A glutamine projected from one of the helices at this site, with an isoleucine beside it and a phenylalanine and an arginine a turn further along. The target was a phosphatase from Gammaproteobacteria, and the binder was a nanobody. Every structure and every change in binding described here came from computation, with no laboratory measurement.

Target sequence: MKVDLHTHSTVSDGELSPADLLGCACDAGVELLAITDHDTLDGYAQASSINSGCELLAGIELSTNWRSVGIHVVGLNISPDNPVLLEGIRQQKSARADRAATIAERLEKAGFPDTLAGAQLVAGKAILGRPHFATYLVESGQVKDIQTTFRKYLGRGKIGDVRENWAPLGDVIAWISAAGGHAILAHPAKYKLTNLKLEELVRDFRAEGGHALEVISGRQDSALTGRLARLAKRQGLMASAGSDFHQPSPHHAGPGEIDPLPQVCKPVWEAW

Starting nanobody: EVQLVESGGGLVQAGGSLRLSCVASGIDIINDVLAWYRQPPGNERDWVATIIDHHLIYADSVKGRFTVSRDNAKNTLYLQMNSLEPEDTATYYCWDYEPDIWGQGTLVTVSS

Predicted structure:
Amino acid sequence: MKVDLHTHSTVSDGELSPADLLGCACDAGVELLAITDHDTLDGYAQASSINSGCELLAGIELSTNWRSVGIHVVGLNISPDNPVLLEGIRQQKSARADRAATIAERLEKAGFPDTLAGAQLVAGKAILGRPHFATYLVESGQVKDIQTTFRKYLGRGKIGDVRENWAPLGDVIAWISAAGGHAILAHPAKYKLTNLKLEELVRDFRAEGGHALEVISGRQDSALTGRLARLAKRQGLMASAGSDFHQPSPHHAGPGEIDPLPQVCKPVWEAW
Amino acid sequence: EVQLVESGGGLVQAGGSLRLSCVASGIDIINDVLAWYRQPPGNERDWVATIIDHHLIYADSVKGRFTVSRDNAKNTLYLQMNSLEPEDTATYYCWDYEPDIWGQGTLVTVSS
């Protein structure tokens, strides 16, 4: 089965509409697709009525924290009308708006007033975050370049490095489980953790009721895939796979352009 | 140990193309904040382009001519440079925001 269980549309930070993303995935031979936009089901909702050659699975990518590290949990095969999950999504949307407002307030104290509207204009329909504030500051001529925005204002430990106020990891996993779905720890290599810390994260994720590790994320080095596959097996987790598709590029995975899972893995989609 | 190593520089005639590579070791560059900078002879280092997660931003002087991409499987950042002009002559550096490191640079010379 050719799957892609991690993609983004224009509903969050991708470049293809949900309809175009679904069409592109079907044309690439994907049999099972999940549109997993950040903290929203709207990407799934917009594509769910479209007749296509491939199955669309209800999915979402939920933001949370592990200790002081921002992480993502993909929810797959969820009931999209589940009230526990819908209230969790509302909570996440509020947290995102509060964080953006706080970033703007702190940038004003640093001498950059009215950045919220400018950053929002840059983001358009995408999830508003530090890159959009950075882009606005550079494009408006207020800061010289992107490195300077992060080095002085938006990087780790700087005034605009506002801590994410996401729901705890256990809550996010519980929302997915309440909706009848499976919780997947997304792109585990992205978090810049040592091997020891990554093992601790995966252990804690499992202990909170998590179901699978995303062993394949996009075009990925086979040594890393092997390491993540062994980690999933050691921790008693199933495995997921996705392109983490955001935009067409000759250098990034298109929808479904991912390697097969290692044979040692237990694919999460076999549970459905 | 974390390193960034640029390659692909050289001498090229105006109007030509080059592709620069920046290979990372000791870290994974997946979804990192990465950039290309250049330092023309006798001048300060200038920003060229940035990739933040999947968001691409270019300096006005290179828009439409230069393309940044990232190959996560090879842990490599690329800069495709087309329609090169003598003003593009510089040492080109890659930069990783975290852990805030630079490569040693690769020289590009564009002859008229």
């Amino acid at each position: 089965m050719k799957v892609d269980l991690h993609t983004h549309s224009t509903v969050s930070d991708g470049e293809l509409s949900p309809a175009d993303l679904l069409g592109c995935a079907c044309d690439a031979g994907v049999e099972l697709l999940a549109i997993t936009d950040h903290d929203t089901l709207d990407g799934y909702a917009q594509a769910s009525s479209i007749n296509s050659g491939c199955e669309l699975l209800a999915g979402i990518e939920l933001s949370t924290n592990w200790r002081s590290v921002g992480i993502h949990v993909v929810g797959l095969n969820i009931s999209p009308d589940n009230p526990v999950l819908l209230e969790g999504i509302r909570q996440q949307k509020s947290a995102r708006a509060d964080r953006a407002a706080t970033i703007a307030e702190r940038l004003e104290k640093a001498g950059f007033p009215d950045t919220l509207a400018g950053a929002q204009l840059v983001a358009g329909k995408a999830i508003l975050g530090r890159p959009h504030f950075a882009t606005y500051l550079v494009e408006s001529g207020q800061v010289k370049d992107i490195q300077t925005t992060f080095r002085k204002y938006l990087g780790r430990g700087k005034i605009g490095d506002v801590r994410e106020n996401w729901a705890p990891l256990g809550d996010v996993i519980a929302w997915i489980s309440a909706a009848g779905g499976h919780a997947i720890l997304a792109h585990p290599a992205k978090y810049k953790l040592t091997n020891l810390k990554l093992e601790e994260l995966v252990r804690d994720f499992r202990a909170e009721g998590g179901h699978a590790l995303e062993v394949i994320s996009g075009r990925q080095d086979s040594a890393l895939t092997g390491r993540l596959a062994r980690l999933a097996k050691r921790q008693g987790l199933m495995a997921s796979a996705g392109s983490d598709f955001h935009q067409p590029s000759p250098h990034h995975a298109g929808p479904g352009e991912i390697d097969p899972l290692p044979q040692v893995c237990k694919p999460v989609w076999e549970a459905w | 140990e974390v390193q960034l190593v640029e390659s692909g520089g050289g001498l090229v005639q105006a109007g030509g193309s080059l592709r620069l590579s920046c290979v990372a070791s000791g870290i994974d560059i997946i979804n990192d904040v990465l950039a290309w900078y250049r330092q023309p002879p006798g001048n300060e280092r200038d920003w060229v382009a940035t990739i933040i997660d999947h968001h691409l931003i270019y300096a006005d002087s290179v828009k439409g001519r230069f393309t940044v991409s990232r190959d996560n499987a090879k842990n490599t950042l690329y800069l495709q440079m087309n329609s090169l002009e003598p003003e593009d002559t510089a040492t080109y550096y890659c930069w990783d925001y975290e852990p805030d490191i630079w490569g040693q640079g690769t020289l590009v010379t564009v002859s008229s």

Numbering ran sequentially along each chain, without an antibody scheme. All substitutions were in the nanobody, and each variant was built on the running best and compared with it.

## H55F and W95T

Together, H55F in CDR2 and W95T in CDR3 were predicted to be advantageous. His55 had only grazed the target's Thr135, whereas Phe55 lay against its Pro131 and His132, rings that suit a nonpolar aromatic partner. Thr95 gave up most of the tryptophan's contact with the target's Gln147. The nanobody also shifted, and its Val33 backbone gained a hydrogen bond to Gln147. Neither substitution could be credited alone, and both entered the running best.

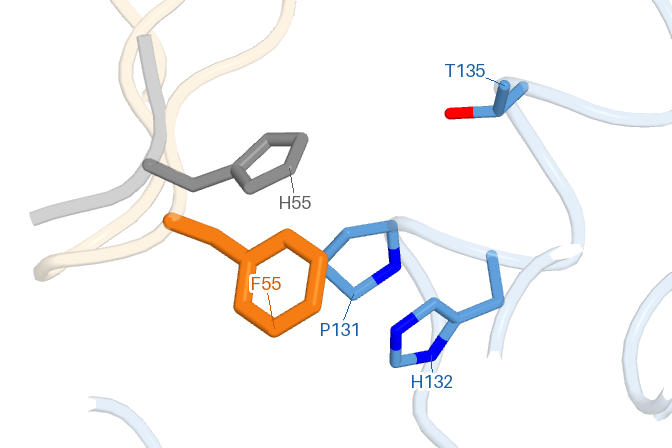
H55F is shown with Pro131, His132 and Thr135, with the old side chain gray, the new one orange and target residues blue. The close-ups each come from a single predicted structure, whose polar contacts are dashed; the discussion ignores those that don't recur across predictions.

## H54Y

H54Y, in CDR2, was expected to hurt. Tyrosine rested against the target's His246 as histidine had, but the Val33 hydrogen bond disappeared, and the nanobody's Tyr37 and Trp47 no longer packed against the target's Asp145. The larger ring may have nudged the binder out of position.

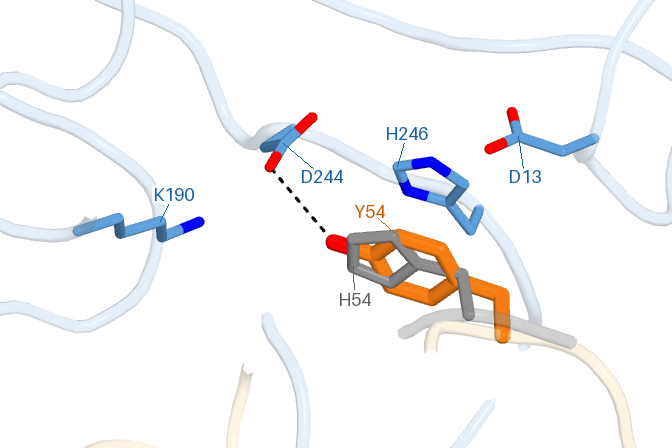
H54Y is shown with the target's Asp13, Lys190, Asp244 and His246.

## D100E

With D100E in CDR3, the nanobody was predicted to bind much more tightly. Asp100 already formed a salt bridge with the target's Arg151. Glutamate kept it and also lay against the arginine, probably because its extra methylene gave it more reach. This variant became the running best.

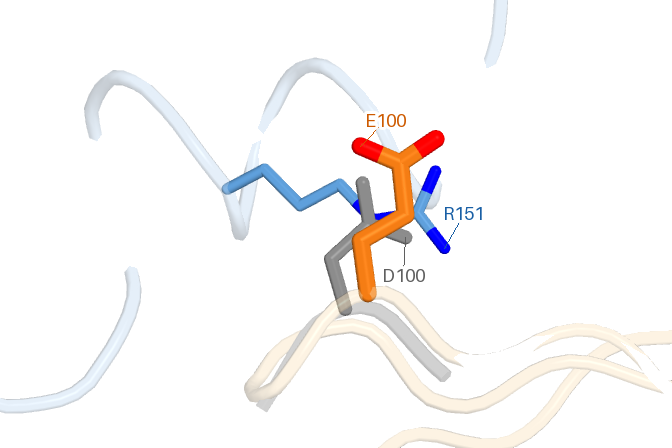
D100E is shown with the target's Arg151.

## A35N and T95M

Combining A35N in CDR1 with T95M in CDR3 was predicted to be severely damaging. Ala35 had sat against the target's Gln147, and Thr95 had by then formed a hydrogen bond to its Arg151. The variant could not be docked reliably, so its contacts were unknown. Crowding by asparagine and loss of the threonine hydroxyl were both plausible causes.

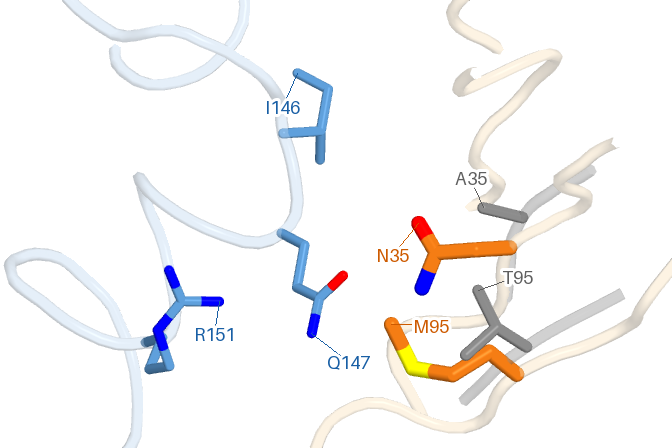
T95M and A35N are shown with the target's Ile146, Gln147 and Arg151.

## F55H and T95W

Restoring the original residues with F55H and T95W was predicted to diminish binding sharply. This removed both the phenyl ring beside the target's Pro131 and His132 and the hydroxyl that bonded to its Arg151, and no dependable binding arrangement emerged. The result supported the Phe55 and Thr95 pair without separating their contributions.

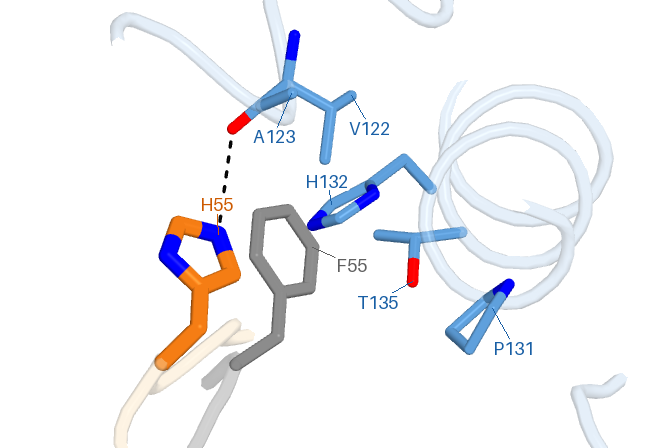
F55H is shown with the target's Val122, Ala123, Pro131, His132 and Thr135.

## L34P

L34P, in CDR1, was predicted to boost binding greatly. Leucine and proline both merely brushed the target's Gln147, so the effect seemed indirect. The nanobody's Asp32 gained a salt bridge to the target's Arg156, His54 a backbone hydrogen bond to Gln247, and Tyr97 contact with Gln147, although Glu100 loosened from Arg151. Proline restricts the backbone and may have held CDR1 in a favorable shape. It joined the running best.

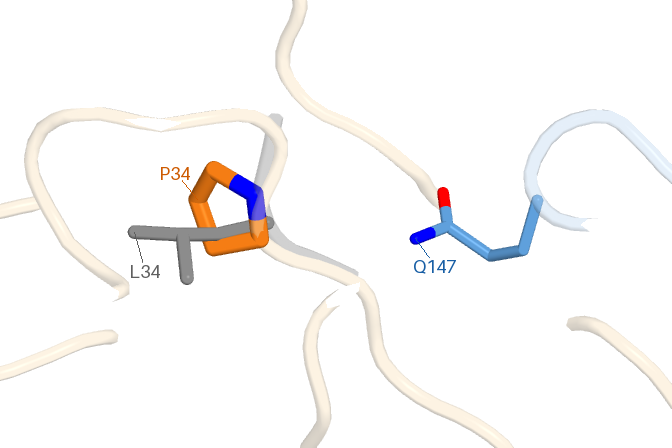
L34P is shown with the target's Gln147.

## Y97F

The Y97F variant, altered in CDR3, underperformed badly in silico. Tyr97 had nestled among the target's Gln147, Phe150, Arg151 and Gly155, with a backbone hydrogen bond to Arg151 and hydrogen bonds to both the backbone and side chain of Arg156. With phenylalanine, the complex could not be modelled with confidence. Only the hydroxyl had been removed, suggesting that its bonds to Arg156 were an important anchor.

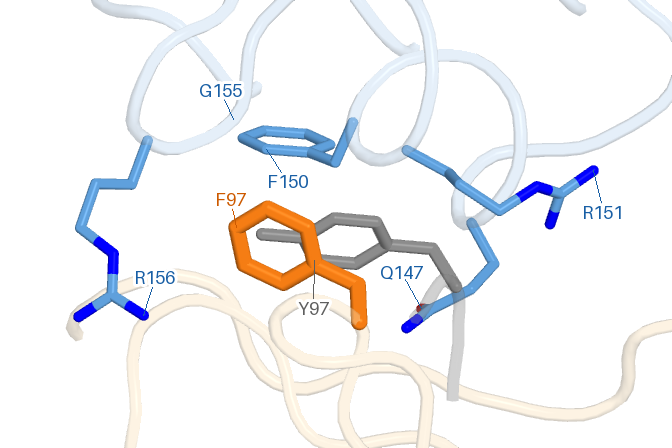
Y97F is shown with the target's Gln147, Phe150, Arg151, Gly155 and Arg156.

## Y97W

Y97W was expected to hurt a great deal. Tryptophan lay against the target's Phe150, Gly155 and Arg156 and kept the backbone bond to Arg151. However, it lost contact with Gln147 and the hydrogen bonds to Arg156, and the nanobody's Asp32 lost its salt bridge too. A larger aromatic surface apparently could not replace tyrosine's polar tip.

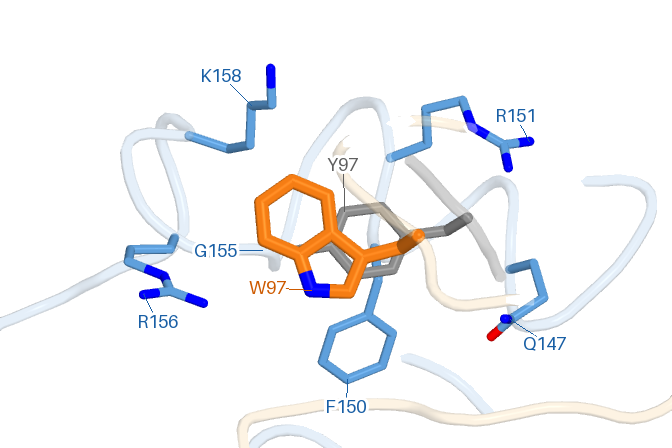
Y97W is shown with the target's Gln147, Phe150, Arg151, Gly155, Arg156 and Lys158.

## Y97D

The nanobody carrying Y97D was predicted to bind more weakly. The short aspartate hardly reached the target residues that had surrounded tyrosine, and made none of its hydrogen bonds. The nanobody's Asp96 and Glu100 gained contacts with the target's Arg151, which may explain why the penalty was milder than with either aromatic replacement.

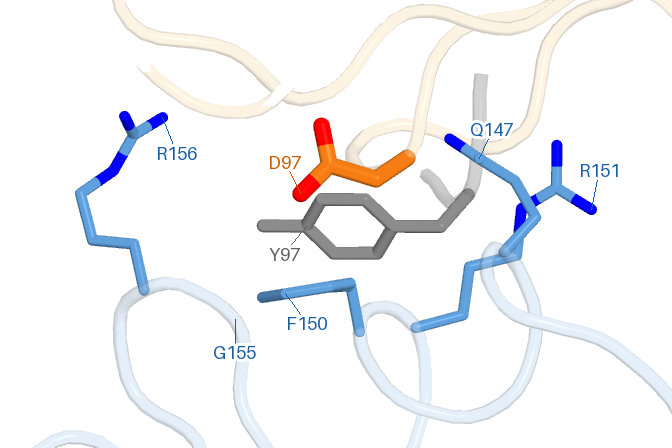
Y97D is shown with the target's Gln147, Phe150, Arg151, Gly155 and Arg156.

## V33I and E100D

V33I in CDR1 and E100D in CDR3 were together predicted to be tolerated, with essentially no change, and the running best stayed as it was. Like valine, Ile33 bonded to the target's Gln147 through its backbone and leaned on Phe150. Glu100 had by then been only skimming Arg151, and Asp100 made no lasting contact. Glutamate may have mattered less once Pro34 was present, or the substitutions may have offset each other.

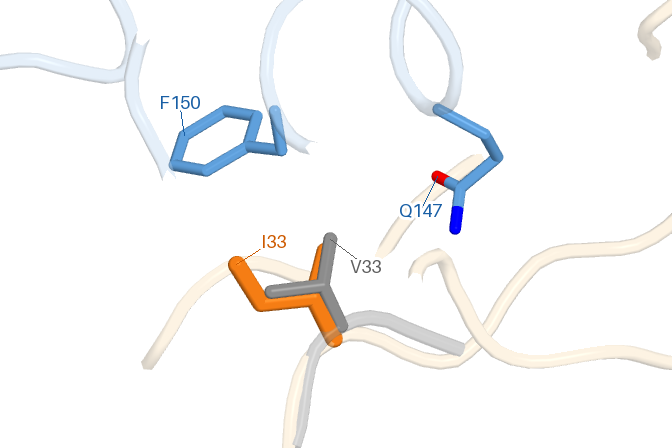
V33I is shown with the target's Gln147 and Phe150.

## I57M

I57M, in CDR2, was predicted to diminish binding markedly. Methionine kept isoleucine's contact with the target's Ile146 and also reached Pro131. Meanwhile, the nanobody's Tyr37 lost its packing against Asp145, and Tyr97 lost hydrogen bonds to Arg151 and Arg156. The longer side chain may have gained its local contact by disturbing the wider fit.

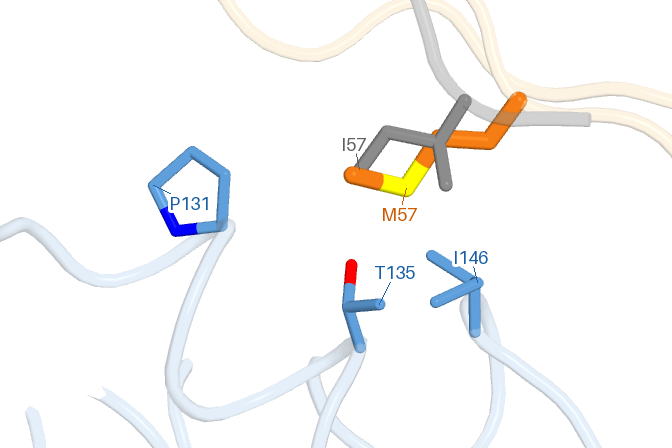
I57M is shown with the target's Pro131, Thr135 and Ile146.

## D32E

In CDR1, D32E underperformed in silico. Glutamate preserved the salt bridge with the target's Arg156, but the nanobody's Tyr97 lost a hydrogen bond to that arginine and its contact with Gln147. The His54 bond to the target's Gln247 also went. The longer acid perhaps held Arg156 in a position less suited to the tyrosine.

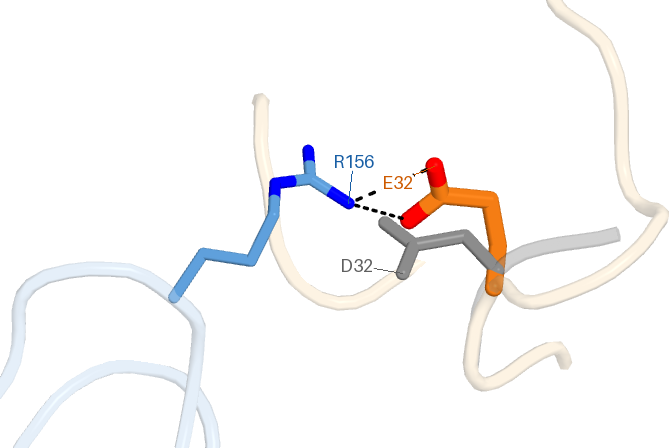
D32E is shown with the target's Arg156.

## D96H

D96H, in CDR3, was expected to hurt. Both residues were only marginally in contact with the target's Gln147, which offered no explanation. The neighboring Tyr97, however, lost its contact with Gln147 and its backbone bond to the target's Arg151, hinting that Asp96 helped shape the loop.

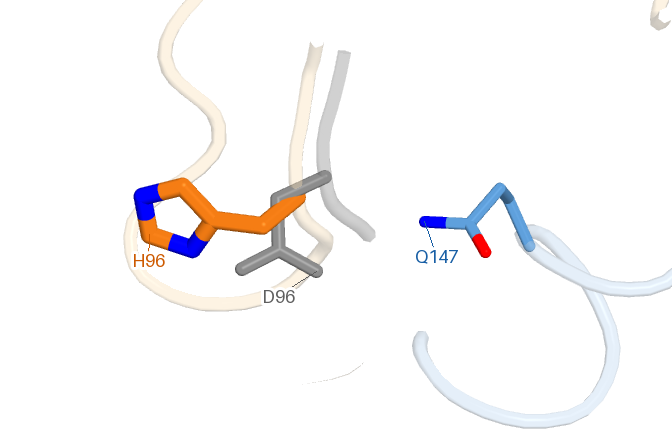
D96H is shown with the target's Gln147.

## A35S

The CDR1 substitution A35S was predicted to be strongly damaging. Serine stayed against the target's Gln147 and added a hydrogen bond to it. Yet the nanobody's Thr50 lost its own bond to that glutamine, while Trp47 parted from the target's Asp145 and His54 lost its bond to Gln247. The new hydroxyl may have competed with Thr50 in a space better suited to alanine.

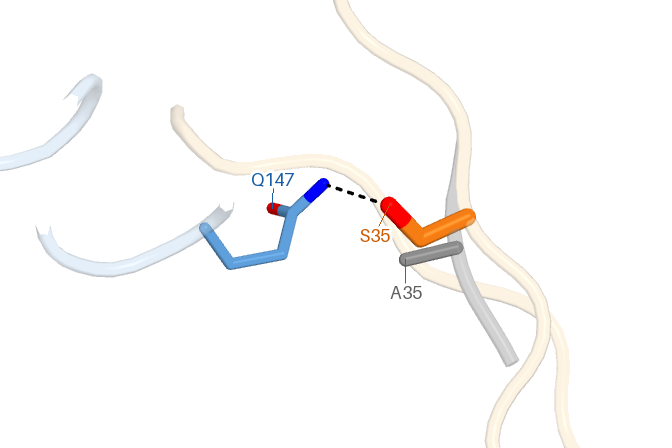
A35S is shown with the target's Gln147.

## F55R

With F55R in CDR2, the design was predicted to bind more weakly. Arginine still lay along the target's Pro131 and His132, but the backbone bonds from His54 to Gln247 and from Tyr97 to Arg151 were lost. A flexible, charged chain probably seated the loop less firmly than a phenyl ring.

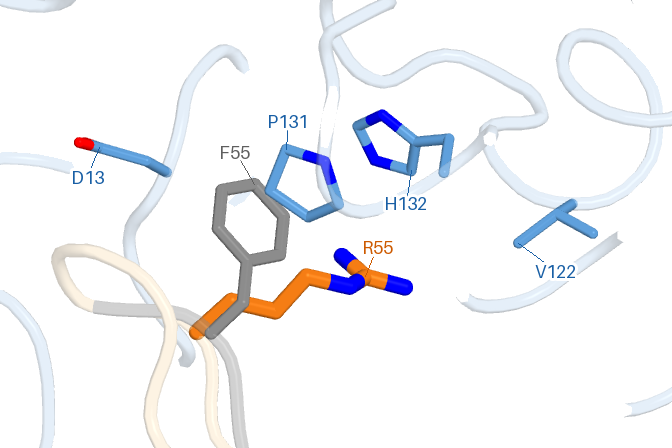
F55R is shown with the target's Asp13, Val122, Pro131 and His132.

## T50S

T50S, in CDR2, was predicted to diminish binding. Serine retained both the contact with the target's Ile146 and the hydrogen bond to Gln147, so the local contacts did not explain the drop. Further away, His54 lost its bond to the target's Gln247 and Tyr97 a bond to Arg156. Threonine's methyl group may have steadied the fit.

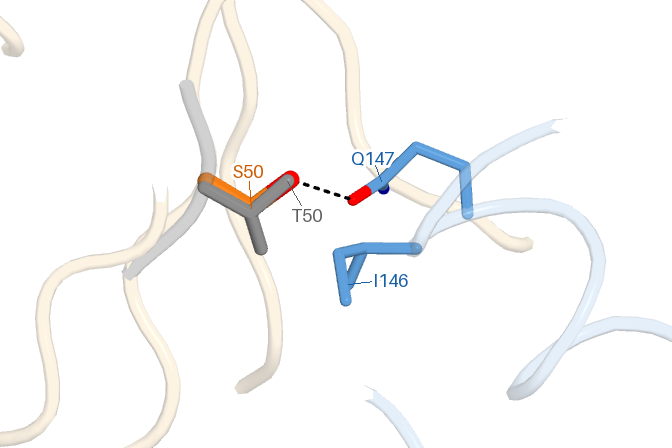
T50S is shown with the target's Ile146 and Gln147.

## The design overall

The best design carried L34P, H55F, W95T and D100E. It was predicted to bind far more tightly than the starting nanobody, with a confidently modelled interface.

Final nanobody: EVQLVESGGGLVQAGGSLRLSCVASGIDIINDVPAWYRQPPGNERDWVATIIDHFLIYADSVKGRFTVSRDNAKNTLYLQMNSLEPEDTATYYCTDYEPEIWGQGTLVTVSS

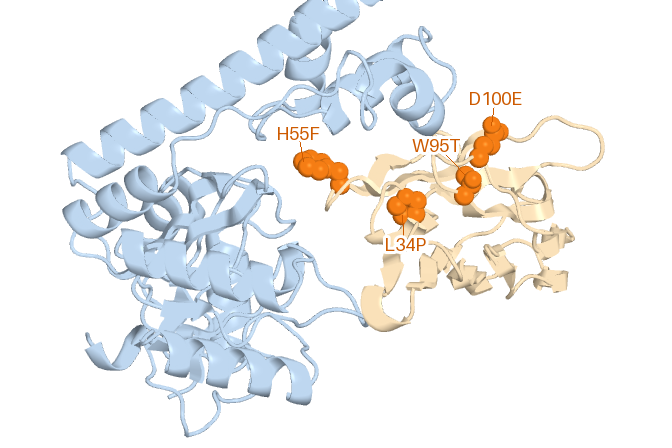
The final complex is shown with the target pale blue, the nanobody pale orange and side chains that differ from the start as orange spheres.

The predictions favored a binder fitted closely around the target's Gln147, with the Val33 backbone and Thr50 hydroxyl bonding to it and a small, nonpolar Ala35 alongside. They favored tyrosine at binder position 97, where the ring met the target's Phe150 and the hydroxyl could reach Arg156. The target's nonpolar patch around Pro131 and Ile146 suited Ile52, Phe55 and Ile57, while the framework's Tyr37 and Trp47 covered Asp145.

Around the edge, the nanobody's Asp28, Asp32 and Glu98 paired with the target's Lys192, Arg156 and Lys158, respectively. Pro34 and Asp96 appeared to help through loop shape, while Glu100 had become less clearly important.

The predictions argued against replacing Tyr97, adding a hydroxyl at position 35, trimming Thr50, putting arginine at position 55, or lengthening the side chains at positions 32, 54 and 57. Above all, they disfavored gaining a local contact at the cost of the hydrogen bonds around the target's Gln147 and Arg156.